# Reading the interface between a minibinder and MazF

The target was the toxin MazF: MERLVKGDVVVLPFPFSDMSNSKKRPAFVLAKLPGEDIILCMITSAVKTDNYSITLNDNDFESGTLRKNSNIRPNRIFTADKSLILYKVGHLKNDKIDEVENKLVNILTG

The starting design was a helical minibinder of 77 residues: DPRRHIRLHRLFRRLYGGASPELDRLGNRMARYLRQGNPRKAMRTFSRIMIAFDRYLGREDDEMAEFEALLDWLDQD

Computed backbone of the complex, before any changes:
Amino acid sequence: MERLVKGDVVVLPFPFSDMSNSKKRPAFVLAKLPGEDIILCMITSAVKTDNYSITLNDNDFESGTLRKNSNIRPNRIFTADKSLILYKVGHLKNDKIDEVENKLVNILTG
Amino acid sequence: DPRRHIRLHRLFRRLYGGASPELDRLGNRMARYLRQGNPRKAMRTFSRIMIAFDRYLGREDDEMAEFEALLDWLDQD
Repeated sequence: MERLVKGDVVVLPFPFSDMSNSKKRPAFVLAKLPGEDIILCMITSAVKTDNYSITLNDNDFESGTLRKNSNIRPNRIFTADKSLILYKVGHLKNDKIDEVENKLVNILTG
Repeated sequence: DPRRHIRLHRLFRRLYGGASPELDRLGNRMARYLRQGNPRKAMRTFSRIMIAFDRYLGREDDEMAEFEALLDWLDQD
């Protein structure tokens, strides 16, 4: 399994698809916890009117791509075992990683 | 970062304590997990606090419902 680091964009299964298909969702790797757990931040393509959304375009990737304009959702953070990750799609540029962290800090302090 | 989670818990308790039984219950649960040294479950509880906070502010949508379902599934382990 390739080692995951903060700023990676990964894909994991979404549990409530129908019996014949499962949905896959992208997520941003925010941090690692001891053991096999990682902290992830949800990525969505839906346009949101709240002030949490951070745009994510192909230009934000240092490597890889989602090939779709998306939004990182710092208010939708969750932990998961890294074994749930299906594959890595890329890694973001440092300035975008910083933008996500700054938004999270603002959420925590605001 | 466990310290960020503790600060957020304390902030929500100060600002929204008594505003919702759900927020009070979740805040107590998160504090318990942190005292037990269980950052995995503490972060899972923080995720639920963010949902409850958005619900209290009237910010429900389909994304929130999908996220809540993901959390339910992850908690089955």

The site on MazF had both nonpolar and charged regions. Binder helix 1 lay against target L108, near the end of the target chain, while helix 3 ran past target L33, D37, I39 and I77. Helix 4 covered a hydrophobic patch around target F14, P15 and F78 and, with the preceding loop, faced the target's basic R25, K48, R73 and R76.

All structures and effects on binding were computed by a predictive model, and none was measured. Each mutant was made from the running best and compared with it.

## Helix 1 and the target's C-terminal end

The mutation R4K replaced a binder arginine that rested against target L108. Predicted binding was essentially unchanged, and the starting design remained the running best. The lysine made no lasting contact with the target, which suggests that the original contact contributed little in this design.

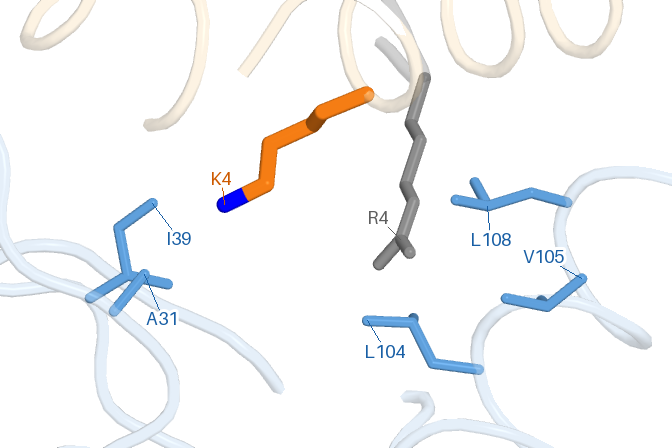
R4K near target V105 and L108, with the old side chain in gray, the new one in orange and target residues in blue. Throughout, dashed lines are the polar contacts of just the one model drawn; the text counts only contacts that most of the models share.

L15R put a long, charged side chain in place of a helix 1 leucine that had no stable target contact. The mutant was predicted to bind far more tightly and became the running best. The arginine hydrogen-bonded to the backbone of target I107 and lay against T109 and G110, while binder L11 gained contact with target T109. Backbone carbonyls are often exposed where a helix ends, and arginine probably had the reach and the hydrogen-bond donors to use them.

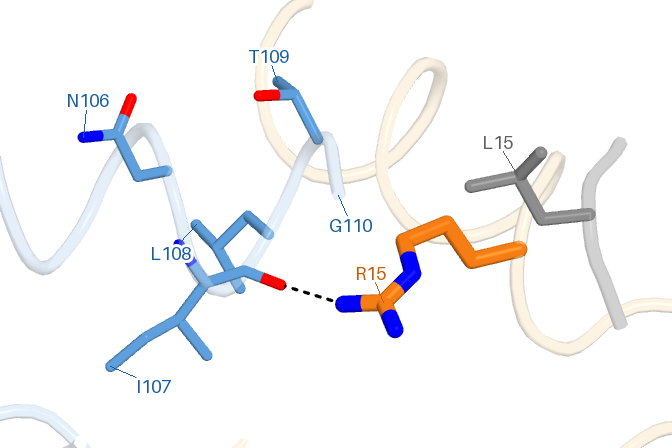
L15R beside target I107, T109 and G110, with the old binder laid onto the new pose.

## The nonpolar face of helix 3

M43G removed the side chain of a helix 3 methionine that nestled against target L33 and I39. The change was computed to be strongly unfavorable and was set aside. The binder could no longer be placed reliably on the target. Glycine would both leave a gap in the hydrophobic contact and make the helix more flexible, and either could account for the loss.

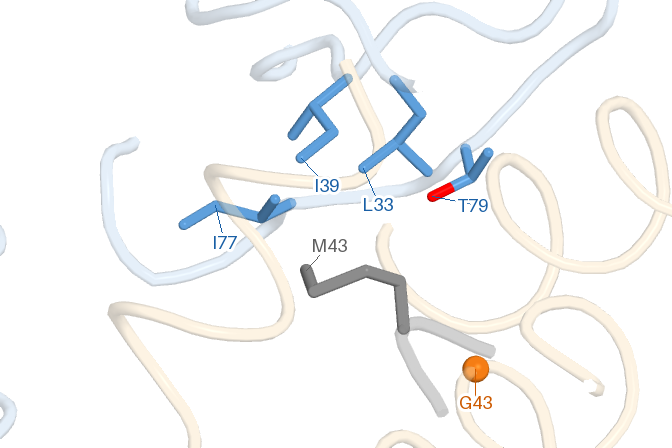
M43G laid onto the earlier design's pose, with target L33, I39, I77 and T79.

L11V and M50Y were made together. Binder L11 had touched target T109 from helix 1, and binder M50 had met target N75 and L108 from helix 3. Predicted binding was much weaker, so neither was kept. No trustworthy arrangement of the complex emerged. A rigid tyrosine may not fit where flexible methionine did, and valine suits helices less well than leucine, but the two effects could not be separated.

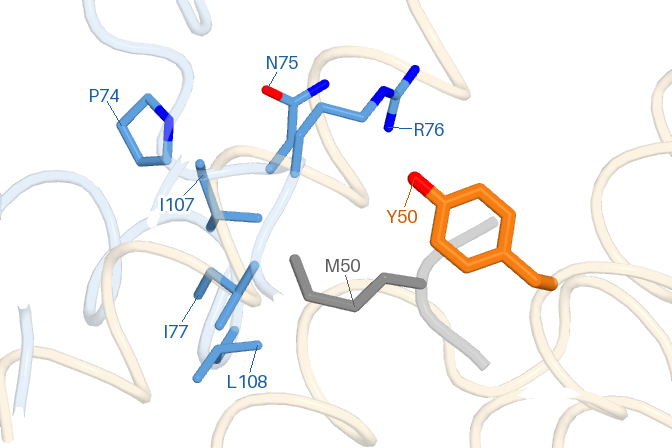
M50Y laid onto the earlier design's pose, near target N75, I77 and L108.

## Polar contacts around the site

E66D shortened a helix 4 glutamate that formed a salt bridge with target R25. The predicted effect was negative, and glutamate stayed. The aspartate still paired with target R25 and also touched F14, but nearby binder E63 lost its salt bridge to target R76 amid other small rearrangements. Perhaps holding the bridge with a shorter side chain shifted the neighboring contacts.

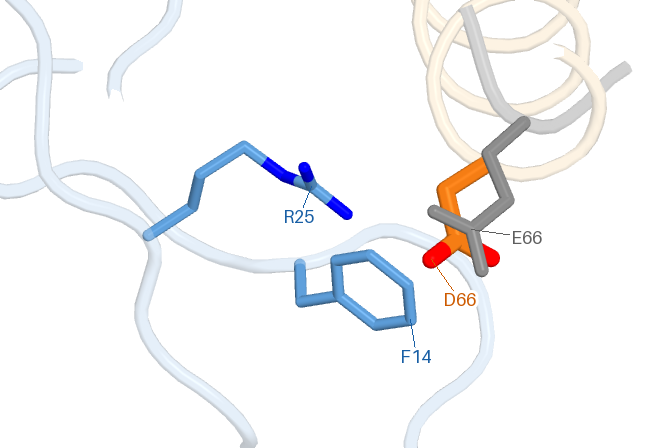
E66D with target F14 and R25.

The next mutant combined R40K in helix 3 with R59M in the following loop. Binder R40 had formed a salt bridge with target D37, and binder R59 had leaned on target Y52. The pair was expected to reduce affinity greatly and was dropped. The binder's position became too uncertain to assign contacts. Both mutations removed a flat guanidinium group, useful for hydrogen bonding and stacking, but either or both could have been responsible.

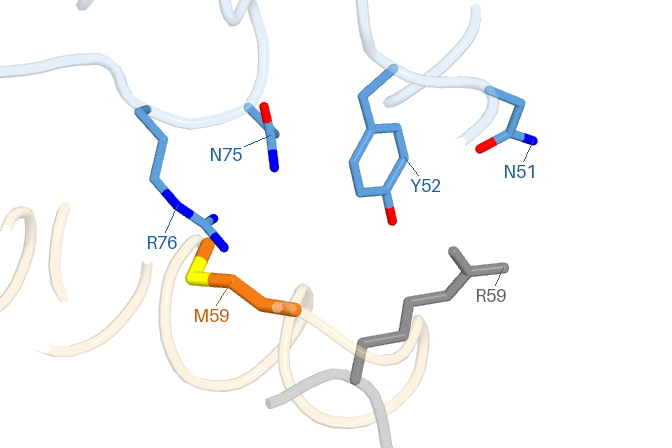
R59M laid onto the earlier design's pose, near target Y52, N75 and R76.

R15N exchanged the helix 1 arginine, which reached the backbone of target I107 and touched T109 and G110, for a small amide. This mutant was predicted to bind more weakly, so arginine was retained. Asparagine, like the earlier leucine, found no steady partner. Polarity alone was apparently insufficient, and the position seemed to need arginine's length, its charge or both.

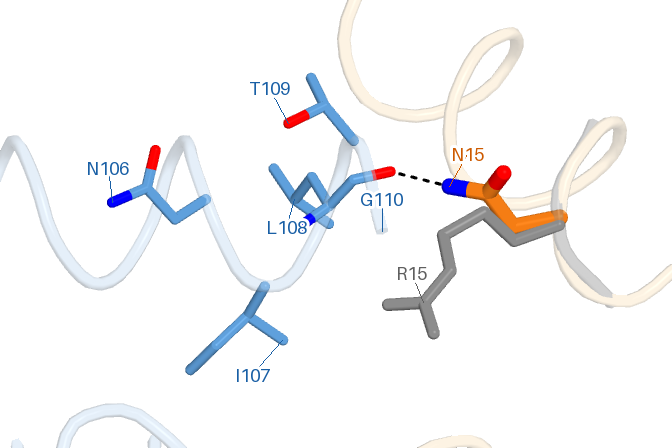
R15N beside target I107, T109 and G110.

E63N neutralized and shortened a helix 4 glutamate that was salt-bridged to target K48, R73 and R76. The predicted effect was large and negative, and the running best stood. Asparagine touched only target T44, while binder D61 switched its salt bridge from target K48 to R73. This basic cluster probably needed an acid reaching into it, a role that the neutral amide could not fill.

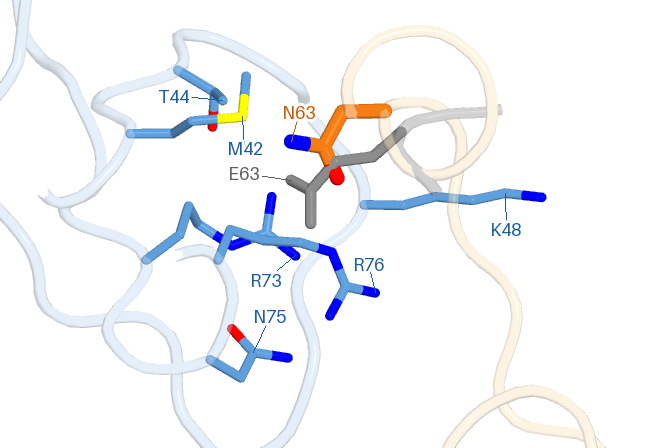
E63N among target T44, K48, R73 and R76.

E66I placed a branched, nonpolar residue where the binder's glutamate paired with target R25. It was computed to be highly unfavorable and was rejected. The model settled on no dependable binding position. Since aspartate had cost less here, loss of the negative charge is a plausible cause, although isoleucine's shape may also have mattered.

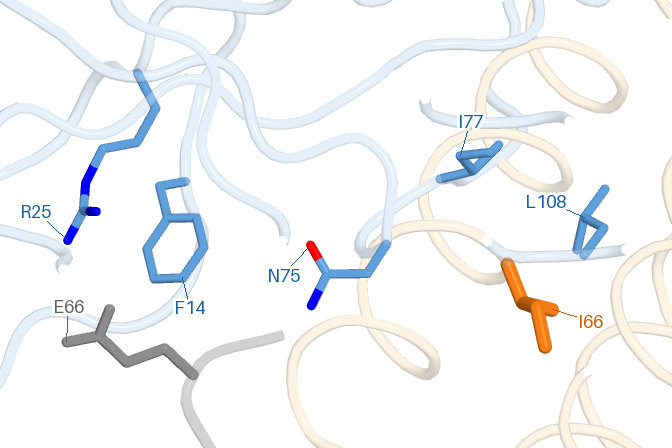
E66I laid onto the earlier design's pose, with target F14 and R25.

## Helix 4 and the hydrophobic patch

W73L reduced the size of a helix 4 residue that covered target P15 and L84. Predicted binding was weaker, and tryptophan was kept. Leucine held no consistent target contact, and across the interface binder R15 lost its hydrogen bond to target I107. The broad indole ring probably spanned a distance that leucine could not.

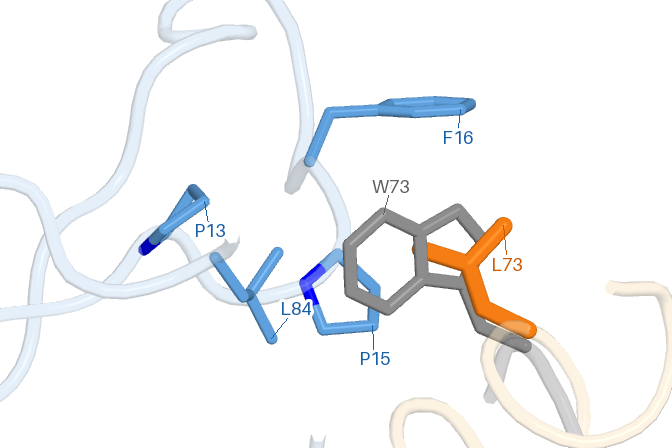
W73L near target P15, F16 and L84.

E66W and F67K altered neighbors on helix 4. Binder E66 had paired with target R25, while binder F67 had sat against target M42, R76, I77 and F78. The mutant was predicted to bind far more weakly and was discarded. Its placement on the target was unreliable. Lysine would bring a positive charge into a largely nonpolar spot beside target R76, and tryptophan would remove a salt bridge, so neither could be blamed alone.

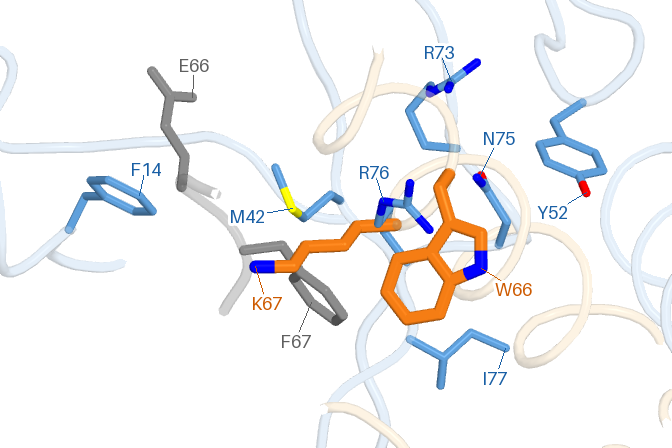
F67K and E66W laid onto the earlier design's pose, near target F14, M42, R76 and I77.

H5L and L70F changed separate parts of the interface. Binder H5 in helix 1 had only grazed target L33 and I39, while binder L70 in helix 4 had contacted target F14, P15 and F78. Together they were expected to enhance affinity greatly, and both joined L15R in the running best. The new leucine met target L30, I39 and L104, and the phenylalanine settled among target L12, F14, F16 and F78. Binder R15 also moved its hydrogen bond to the backbone of target T109. Each mutation plausibly improved the hydrophobic fit, but neither was tested alone.

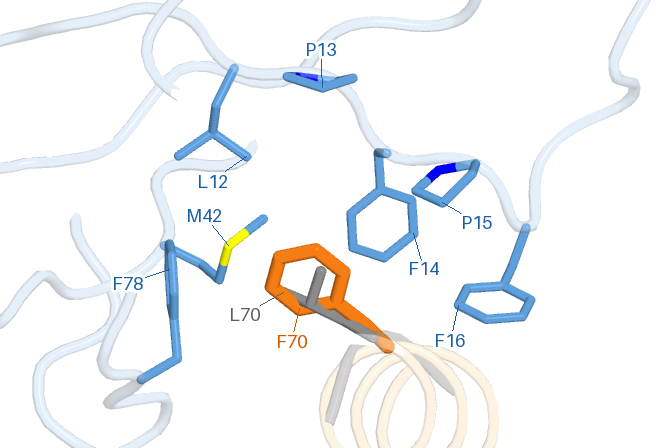
L70F among target L12, F14, F16 and F78.

## The surface around target L108

F53L trimmed a helix 3 phenylalanine that lay against target I107. The mutation was computed to be favorable and was carried into the running best. Leucine merely brushed target I107 and L108, so its own contacts did not explain the gain. The smaller residue may have let helix 1 settle differently: binder L8 gained contact with target L104, binder L11 reached target L108, and binder L5 traded target L30 and I39 for L33.

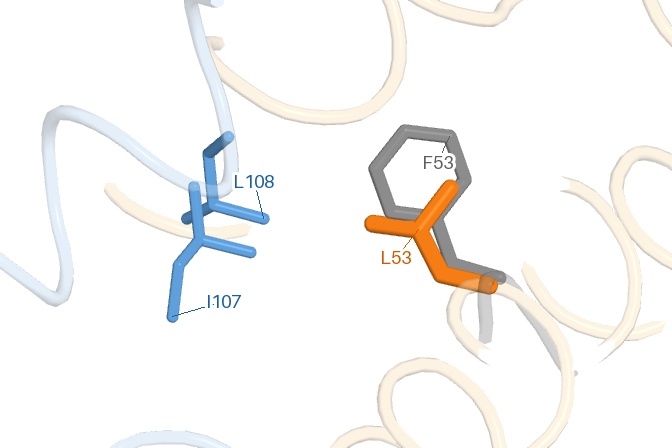
F53L with target I107 and L108.

F46A removed a helix 3 aromatic ring that contacted target I77, L104 and L108. Predicted binding was far weaker, and phenylalanine stayed. Alanine had no lasting target contact, and binder R4, L5 and L8 also lost interactions. The ring probably filled hydrophobic space while helping to position helix 1.

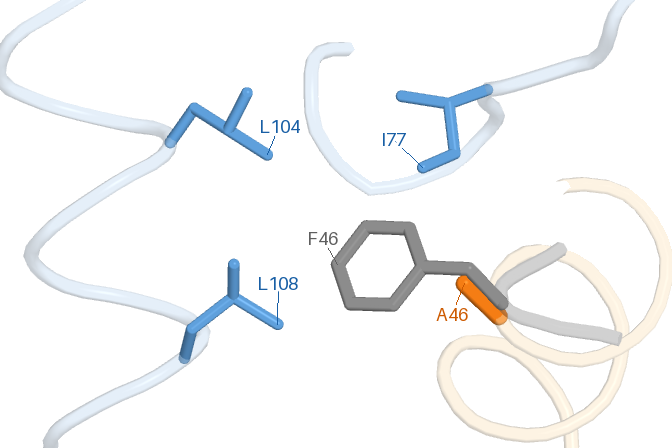
F46A with target I77, L104 and L108.

Y16L replaced a helix 1 tyrosine that rested on target L108. It was expected to reduce affinity sharply and was not adopted. Leucine did not engage the target steadily, binder F12 lost contact with target L108, and binder R15 lost the backbone hydrogen bond it had by then formed with target G110. The tyrosine may have supported this whole stretch of the interface.

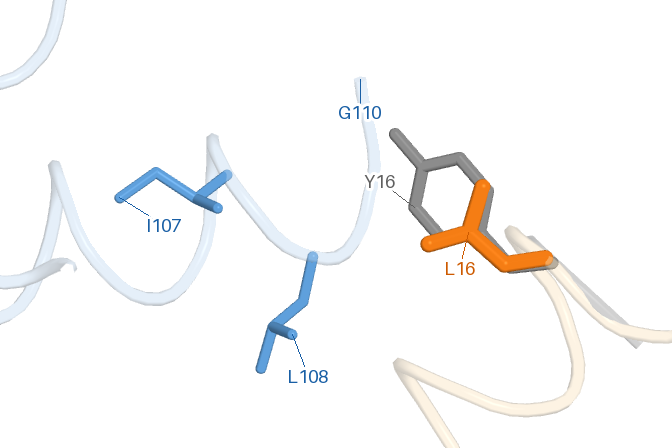
Y16L near target I107, L108 and G110.

L11M in helix 1 was paired with W73V in helix 4. Binder L11 had touched target L108 and T109, and binder W73 had covered target P15, F16 and L84. The predicted effect was negative, leaving the running best unchanged. Methionine kept the leucine's partners and added target V105, whereas valine only skimmed target P15. Given the W73L result, losing the indole was the likelier cause, though the effect of L11M alone remained unknown.

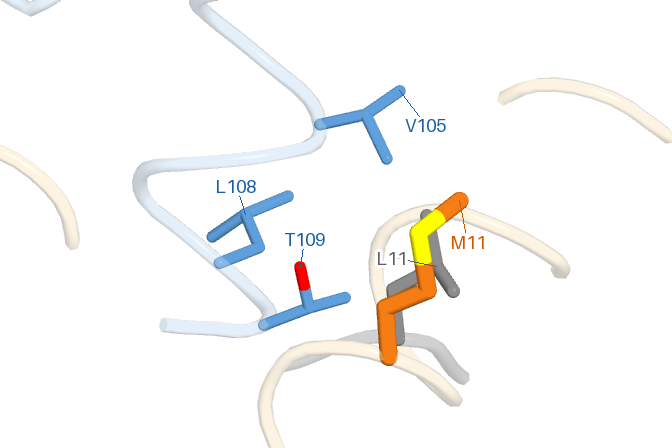
L11M with target V105, L108 and T109.

## The interface as a whole

The best design overall carried H5L, L15R, F53L and L70F, and was predicted to bind far more tightly than the start, with a confidently modelled interface.

Its sequence was: DPRRLIRLHRLFRRRYGGASPELDRLGNRMARYLRQGNPRKAMRTFSRIMIALDRYLGREDDEMAEFEAFLDWLDQD

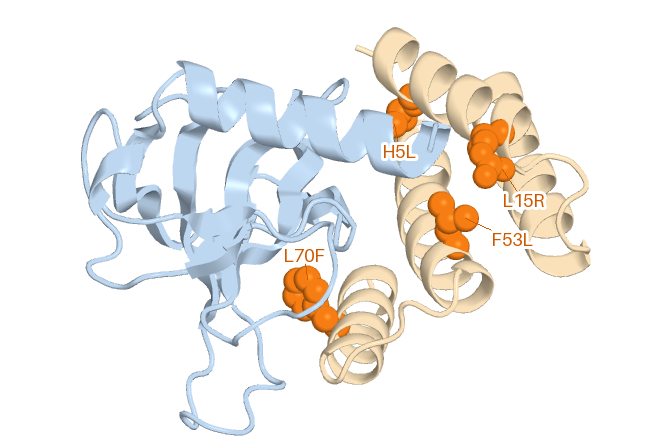
The whole final complex, with the target in pale blue, the binder in pale orange and the side chains changed by H5L, L15R, F53L and L70F as orange spheres.

The predictions favored a binder that covered both hydrophobic regions of MazF with substantial side chains. Binder M43, F46 and Y16 served the surface running from target L33 past I77 to L108, while binder F67, F70 and W73 covered the patch around target F14, P15 and F78. The support for binder F67 and F70, like that for L5 and M50, came from contacts and paired mutations only. Larger was not always better, since leucine was preferred to phenylalanine at binder position 53.

Around these patches, the predictions favored long, charged side chains: glutamate at binder positions 63 and 66 to meet the target's basic residues, and arginine at 15 to reach the backbone at the target's C-terminal end. The changes to avoid in the binder were shrinking residues 16, 43, 46 or 73, removing the charge at 15, 63 or 66, and shortening the acid at 66.